User: The target is the Pseudomonas ribosomal silencing factor RsfS: MFMSKQKLSSEEIVDLAIAALEDVKGTDILKMDVRDKTSIADYMLICTGSSNRQLNALVENVREKVKAAGVQPLSEEGKGDSDWVLLDLGDVVVHVMTAASRQFYDLERLWQGAEQSRAASAAHHTPGHE

The starting antibody, numbered sequentially along each chain: VH: QVQLVQSGAEVKKPGASVKVSCKASGYISLLDPIHWVRQAPGQGLEWMGWIVPLLGLPNYAQKVQGRVTMTADTSTSTAYMDLRSLRSDDTAVYYCARFDLTLGLDVWGQGTTVTVSS VL: DIVMTQTPLSLSVTPGQPASISCKSSQSLLNLDGNTKLYWYLQKPGQPPQLLIYEASNRASGVPDRFSGSGSGTDFTLKISRVEAEDVGIYYCMQALRNSVTFGQGTKVEIK

Modelled complex:
Amino acid sequence: MFMSKQKLSSEEIVDLAIAALEDVKGTDILKMDVRDKTSIADYMLICTGSSNRQLNALVENVREKVKAAGVQPLSEEGKGDSDWVLLDLGDVVVHVMTAASRQFYDLERLWQGAEQSRAASAAHHTPGHE
Amino acid sequence: QVQLVQSGAEVKKPGASVKVSCKASGYISLLDPIHWVRQAPGQGLEWMGWIVPLLGLPNYAQKVQGRVTMTADTSTSTAYMDLRSLRSDDTAVYYCARFDLTLGLDVWGQGTTVTVSS
Amino acid sequence: DIVMTQTPLSLSVTPGQPASISCKSSQSLLNLDGNTKLYWYLQKPGQPPQLLIYEASNRASGVPDRFSGSGSGTDFTLKISRVEAEDVGIYYCMQALRNSVTFGQGTKVEIK
């Protein structure tokens, strides 16, 4: 859990992060509500950047904007020449990825596929899994 | 520089389970997937799946779906592959490998021989 | 499911002579970033596979210039301009376009 000074809801943190990504021209911004899918976070944001340099700029702006609003980031992975940078804000996890990285990992489909498979098994087993 | 060191050889009976470990030394990103690839005697390479250590997010090959669990312990830099309900055709050398989007599977473990025999 | 097909499956070569291995994918391996996600590996006897060529045509660090990769779309070739004794082993192509990887069947290269 993020420490003591945070007063923003996870939804408010998401909105702030999205605006920060847009400021740096992030594209294909996707918000995933993962509260029913994992304990890692309430929301995952996925954003496409055109280069390693832009990925780092996207994350830095999110970091700066959430810090200004009293949210202290927990950790960051992938900084530097990476094609995938992750910023952990506690209840919100922000992924910035190149198009190639995003295509390969396909986080949205994997999370949705797991959820759809569990839901189908619980109610009635039917095909619908990608 | 990154090295992957795997656990030692295992001999198992049909129906048992095996858990192979893969410890990373040197710098490795917790976002880099660790892949598992096996090779039966005299056969080619068969992909089993990958896991992103930081997220605990696996992606399994369909052939082993339901029998395999891939996990990672980020505090020890170790990935695990647990294969259950073993059959004789699971006899193989099991490799872990680090994935890089540009270089592909660029760092490989030394391999772990798993023998399943009655 | 991207199927990778290698030919030939076995190759016996006189030292100093060229060798050529073909790999064909069931669909294009061209990625959104313009790079082709095709890789070549050599597995020497008793060793794990080692990377030779990444993204169709780039030699990995330390790989001699007698190895070259070419091709695009669905058809790829690995060439060894002059085969040496240390080149013995099994060569695999691999695709990494989507959220999985797929290997070809392998090509065993031997010295005559």

Reply: All structures and binding outcomes here are computed predictions, not experimental measurements.

User: What does VL N31Y do in CDR-L1, where the asparagine only grazes target Ala100 and Gln103?

Reply: The score is essentially unchanged, so the starting design remains the template. The tyrosine hydrogen-bonds to the backbone of target Ala100 and Phe104, but packing lost elsewhere may cancel that gain.

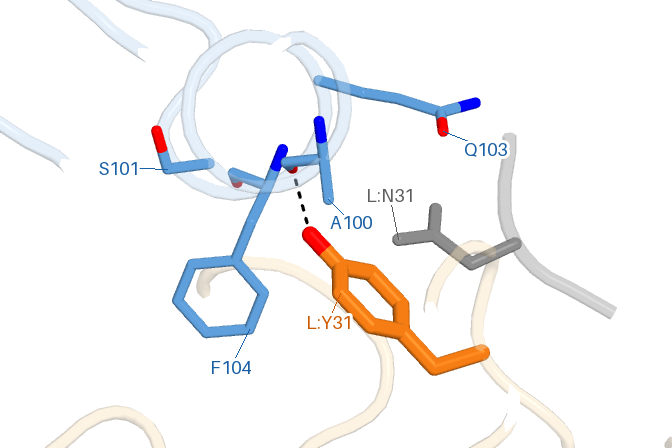
VL N31Y near target Ala100, Gln103 and Phe104, with the old side chain gray, the new one orange and target residues blue. In every panel, a dashed line is a polar contact in that particular model; only those that persist from model to model count as bonds in the text.

User: What about VH L31F with L55S? Leu31 in CDR-H1 lies against target Glu77, Trp84 and Leu86, and Leu55 in CDR-H2 against target Trp84 and His95.

Reply: The pair is computed to be strongly unfavorable, and no reliable binding arrangement emerges. Disrupted hydrophobic packing around target Trp84 is plausible, though neither mutation can be singled out.

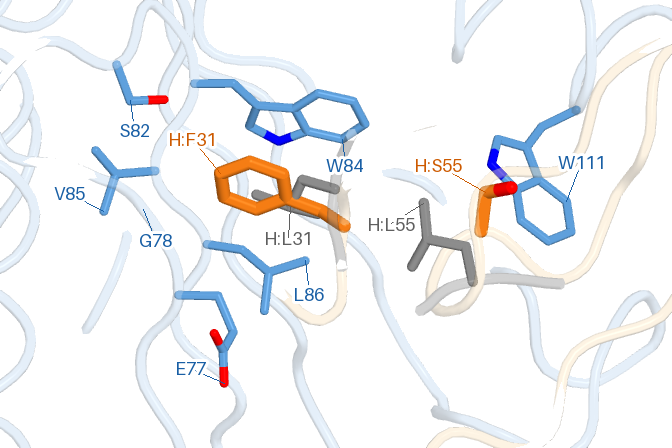
VH L31F and L55S near target Glu77, Trp84 and Leu86.

User: And VH P33V with W50Y? The proline contacts target Tyr105, and the tryptophan target Leu110.

Reply: This variant is far inferior by the score. Its placement is too uncertain for contacts to explain why.

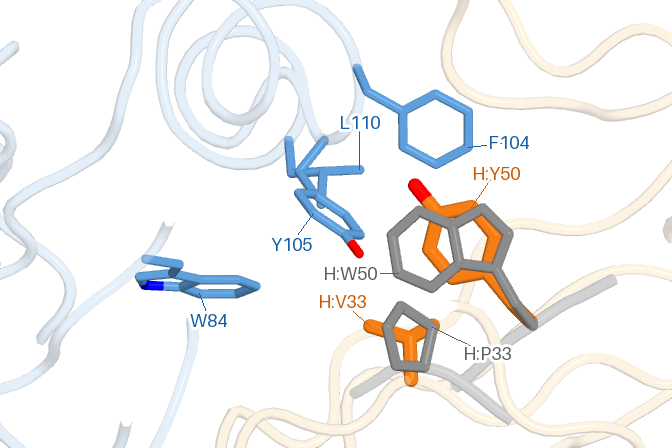
VH P33V and W50Y near target Tyr105 and Leu110.

User: Next come VH S29T and L31D with VL R98H and N99S. VH Ser29 skims target Gly78, near the patch under VH Leu31. In CDR-L3, Arg98 brushes target Phe104 and Asn99 shares a backbone hydrogen bond with it.

Reply: Together they are computed to be unfavorable. VL Ser99 keeps the backbone bond, VL His98 makes little contact and VH Thr29 none that lasts. VH Asp31 loses the leucine's packing, and an acid probably suits neither hydrophobic target Trp84 nor acidic Glu77.

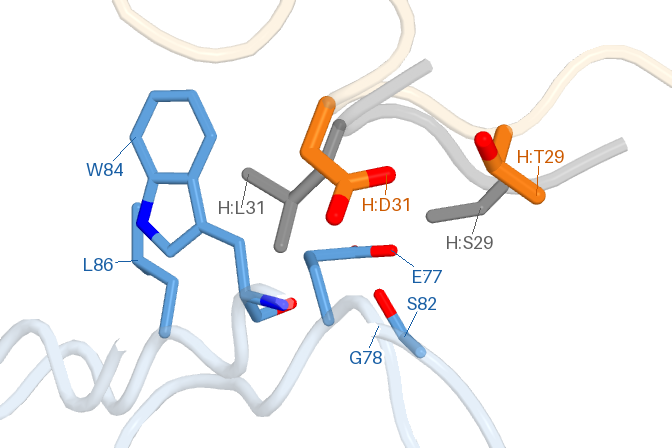
VH L31D and S29T near target Glu77, Gly78 and Trp84.

User: How does VL D33E fare? This CDR-L1 aspartate rests against target Ala100.

Reply: It is superior by the score and becomes the template. Glutamate keeps that contact and hydrogen-bonds to the backbone of target Ala99 and Ala100, while the VL Leu32 backbone gains a bond to target Gln103. The extra methylene probably lets the carboxylate reach the start of the helix, where free backbone amides welcome negative charge.

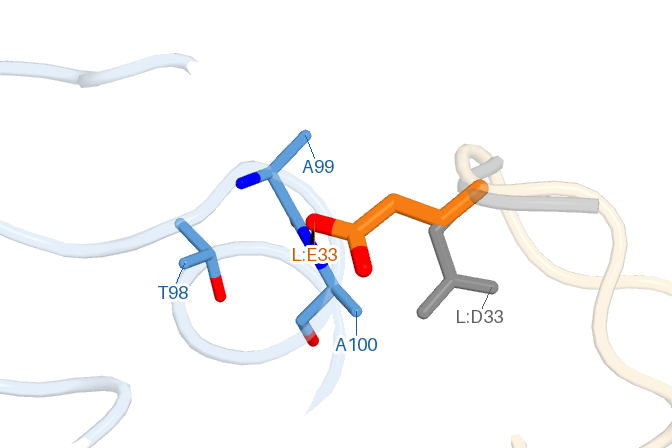
VL D33E near target Thr98, Ala99 and Ala100.

User: What of VH L54K with VL R98N? The CDR-H2 leucine covers target Glu77 and Leu86. The arginine meets target Gln103, close to target Arg109.

Reply: This pair is computed to be favorable, and both mutations join the template. VH Lys54 retains the packing, hydrogen-bonds to target Ser75 and forms a salt bridge with target Asp88. VL Asn98 hydrogen-bonds to target Gln103 and presumably relieves repulsion between the arginines. Either mutation could carry the gain.

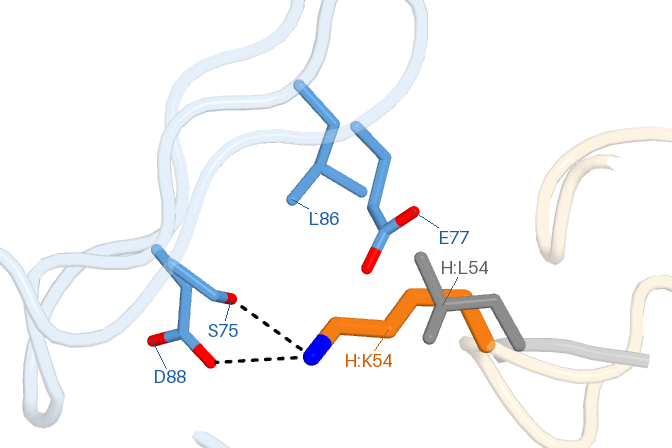
VH L54K near target Ser75, Glu77, Leu86 and Asp88.

User: VH Leu101 in CDR-H3 sits among target Asp83, Ala100, Ser101 and Phe104. What happens with L101I?

Reply: The variant is inferior by the score. Isoleucine loses target Ala100, suggesting that branching nearer the backbone fits less well in this template.

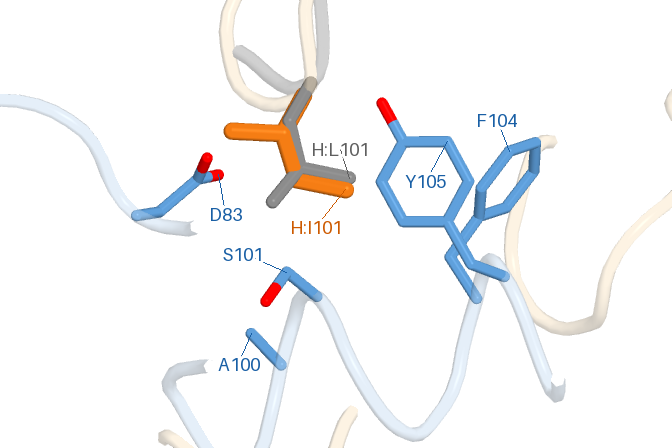
VH L101I near target Asp83, Ala100, Ser101 and Phe104.

User: Consider VH K54H with VL E33W, A96F and N98E. VL Ala96 grazes target Phe104, while the other three hold the newly acquired polar contacts.

Reply: The set is computed to be highly unfavorable. VH His54 hydrogen-bonds to target Asp88 but loses the salt bridge and target Ser75. VL Trp33 and Phe96 lie against the helix, yet the hydrogen bonds from VL positions 32, 33 and 98 disappear. Added bulk seems a poor substitute for them.

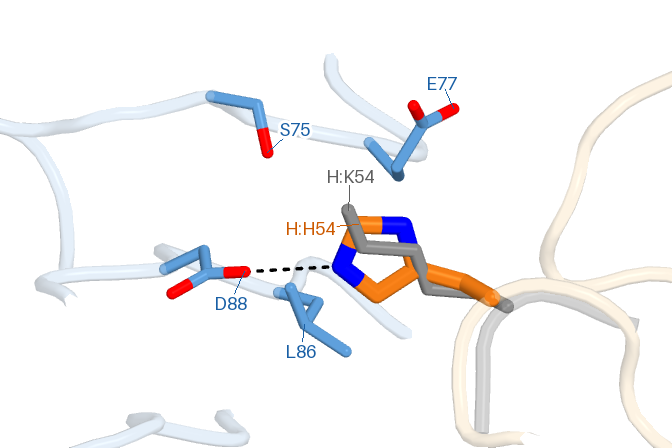
VH K54H near target Ser75, Glu77, Leu86 and Asp88.

User: And VH L31V and K54V with VL L97W and S100L? Both VH residues contact target Glu77 and Leu86, and both VL residues lightly touch target Phe104.

Reply: By the score, this is far inferior. VH Val31 loses target Glu77, and VH Val54 barely reaches target Leu86. VL Trp97 and Leu100 offer little contact, while VL Glu33 and Asn98 lose their hydrogen bonds. Losses on both chains probably contribute.

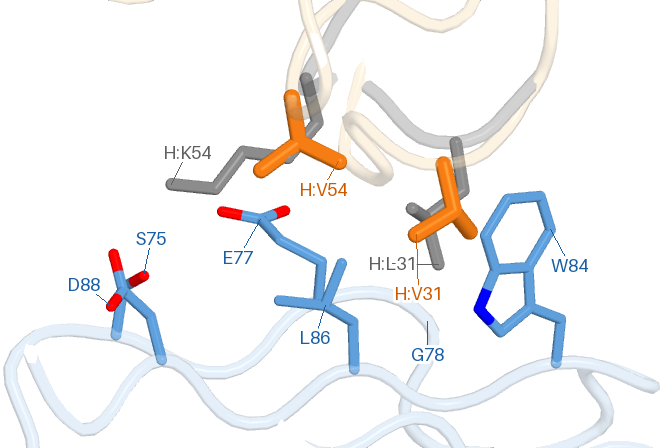
VH L31V and K54V near target Glu77, Trp84 and Leu86.

User: What if VH L101I comes with VH P33A? The leucine meets the target around Ala100 and Phe104, and the proline meets target Tyr105.

Reply: The result is computed to be neutral, so the template stands. VH Ala33 keeps target Tyr105, VH Val52 now reaches it too, and VH Ile101 retains target Ala100. Since L101I alone is unfavorable, alanine appears to compensate, perhaps by letting the loops settle differently.

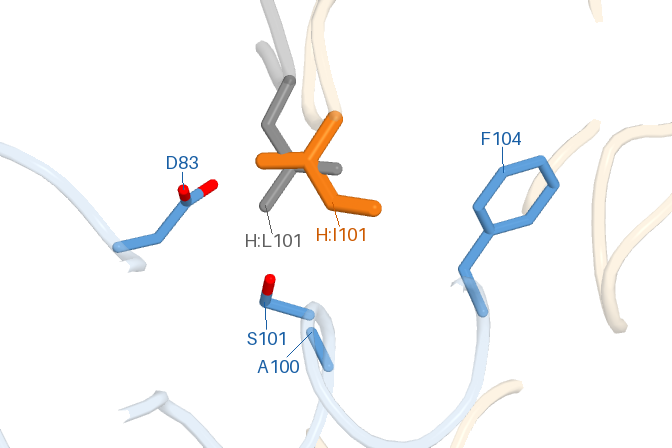
VH L101I beside target Asp83, Ala100, Ser101 and Phe104.

User: How about VH P33W and L57Y with VL E33V and N99W? In order, the old residues engage target Tyr105, Leu110 and Trp111, the Ala99 and Ala100 backbone, and the Phe104 backbone.

Reply: This combination is computed to be very unfavorable. Both tryptophans add contacts and VH Tyr57 keeps the leucine's partners. However, the VL Val33 side chain cannot hydrogen-bond to the helix, and VL Asn98 loses its bond to target Gln103. These losses may outweigh the added packing.

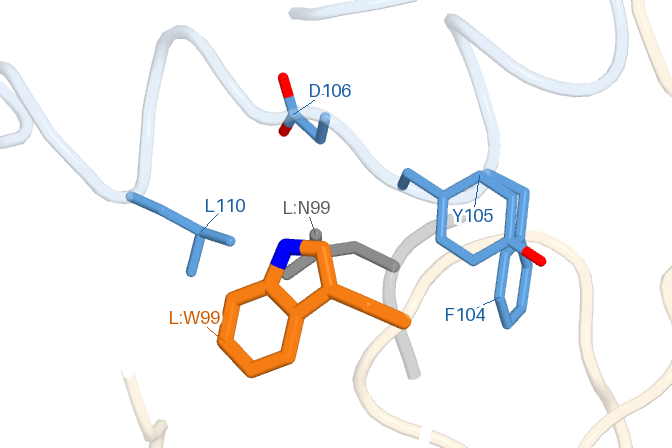
VL N99W near target Phe104, Tyr105 and Asp106.

User: Take VH S29N, D32K and P33A with VL L32T. The first two positions lack steady contacts, VH Pro33 touches target Tyr105, and VL Leu32 leans on target Gln103 and bonds to it through its backbone.

Reply: The variant is superior by the score, and all four mutations enter the template. VL Thr32 keeps those contacts and adds target Ala99. VH Asn29 and Lys32 only skim the surface, but the VH Leu30 backbone bonds to target Glu77, VH Leu31 reaches target Val85, and VH Val52 joins VH Ala33 on target Tyr105. VH Lys54 loses its salt bridge and its contact with target Glu77. The benefit may come from loop adjustment, with no single mutation clearly responsible.

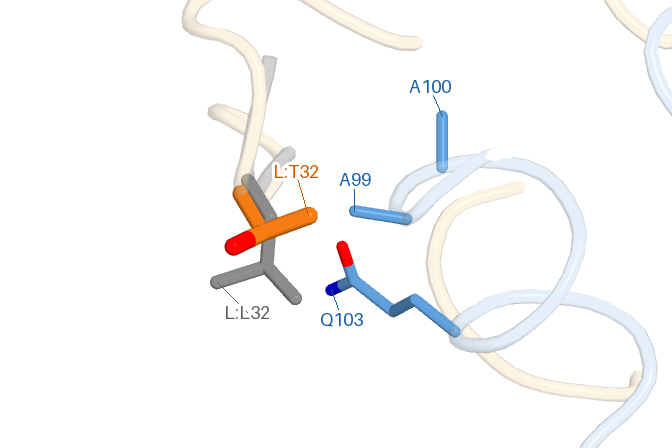
VL L32T near target Ala99, Ala100 and Gln103.

User: What about VH F99H with VL N99I? The CDR-H3 phenylalanine rests on target Phe104, and the asparagine bonds to the backbone of target Phe104 and Tyr105.

Reply: They score about level with the template, which stays. VH His99 still contacts target Phe104. VL Ile99 keeps the bond between backbones and trades its side-chain bonds for packing against target Leu110, apparently an even exchange.

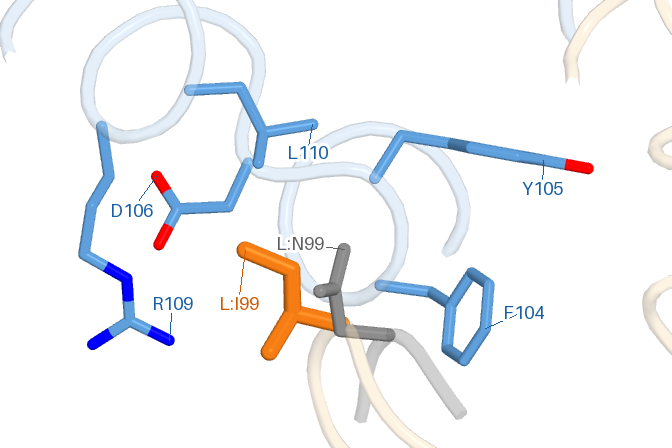
VL N99I near target Phe104, Tyr105 and Leu110.

User: And VH L57E, N59S and F99I with VL A96K? VH Leu57 covers target Leu110 and Trp111, VH Asn59 touches target Leu110, and the other two border target Phe104.

Reply: These are computed to be unfavorable. VH Glu57 and Ile99 keep their partners and VL Lys96 bonds to the target Phe104 backbone. But VH Ser59 scarcely reaches target Leu110, and VH Ala33 and Val52 lose target Tyr105. Thinner packing and a charge on a hydrophobic patch are likely costs.

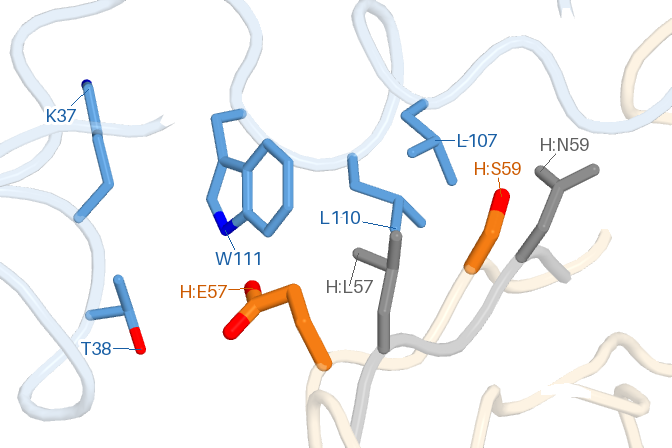
VH L57E and N59S near target Leu107, Leu110 and Trp111.

User: Which design is best overall?

Reply: The last template, far superior to the start by the score and with a confidently predicted interface. It carries VH S29N, D32K, P33A and L54K, and VL L32T, D33E and R98N: VH: QVQLVQSGAEVKKPGASVKVSCKASGYINLLKAIHWVRQAPGQGLEWMGWIVPKLGLPNYAQKVQGRVTMTADTSTSTAYMDLRSLRSDDTAVYYCARFDLTLGLDVWGQGTTVTVSS VL: DIVMTQTPLSLSVTPGQPASISCKSSQSLLNTEGNTKLYWYLQKPGQPPQLLIYEASNRASGVPDRFSGSGSGTDFTLKISRVEAEDVGIYYCMQALNNSVTFGQGTKVEIK

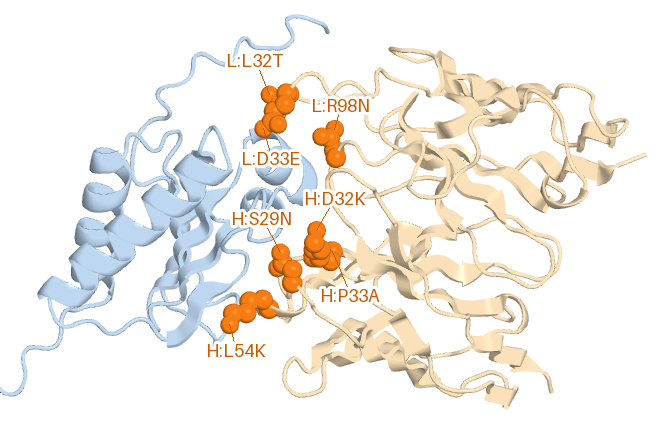
The final complex, with the target pale blue, the binder pale orange and mutated side chains as orange spheres.

User: What does this target want from a binder?

Reply: The predictions favor a hydrophobic center edged with hydrogen bonds. VH Leu31, Val52 and Leu55 cover the strand around target Trp84, and VH Trp50 and Leu57 meet target Leu110. VH Leu101 and a ring at VH 99 contact target Phe104, while a small residue at VH 33 suits target Tyr105.

At the edge, glutamate at VL 33 has the clearest support, reaching the backbone of target Ala99 and Ala100. VH Lys54 and VL Asn98 are favored as a pair, bonding to target Ser75 and Gln103. VL 99 keeps its backbone bond with varied side chains.

The predictions disfavor acids on the hydrophobic patches and nonpolar replacements for VL Glu33 or VH Lys54, although those lessons rest on variants with several mutations.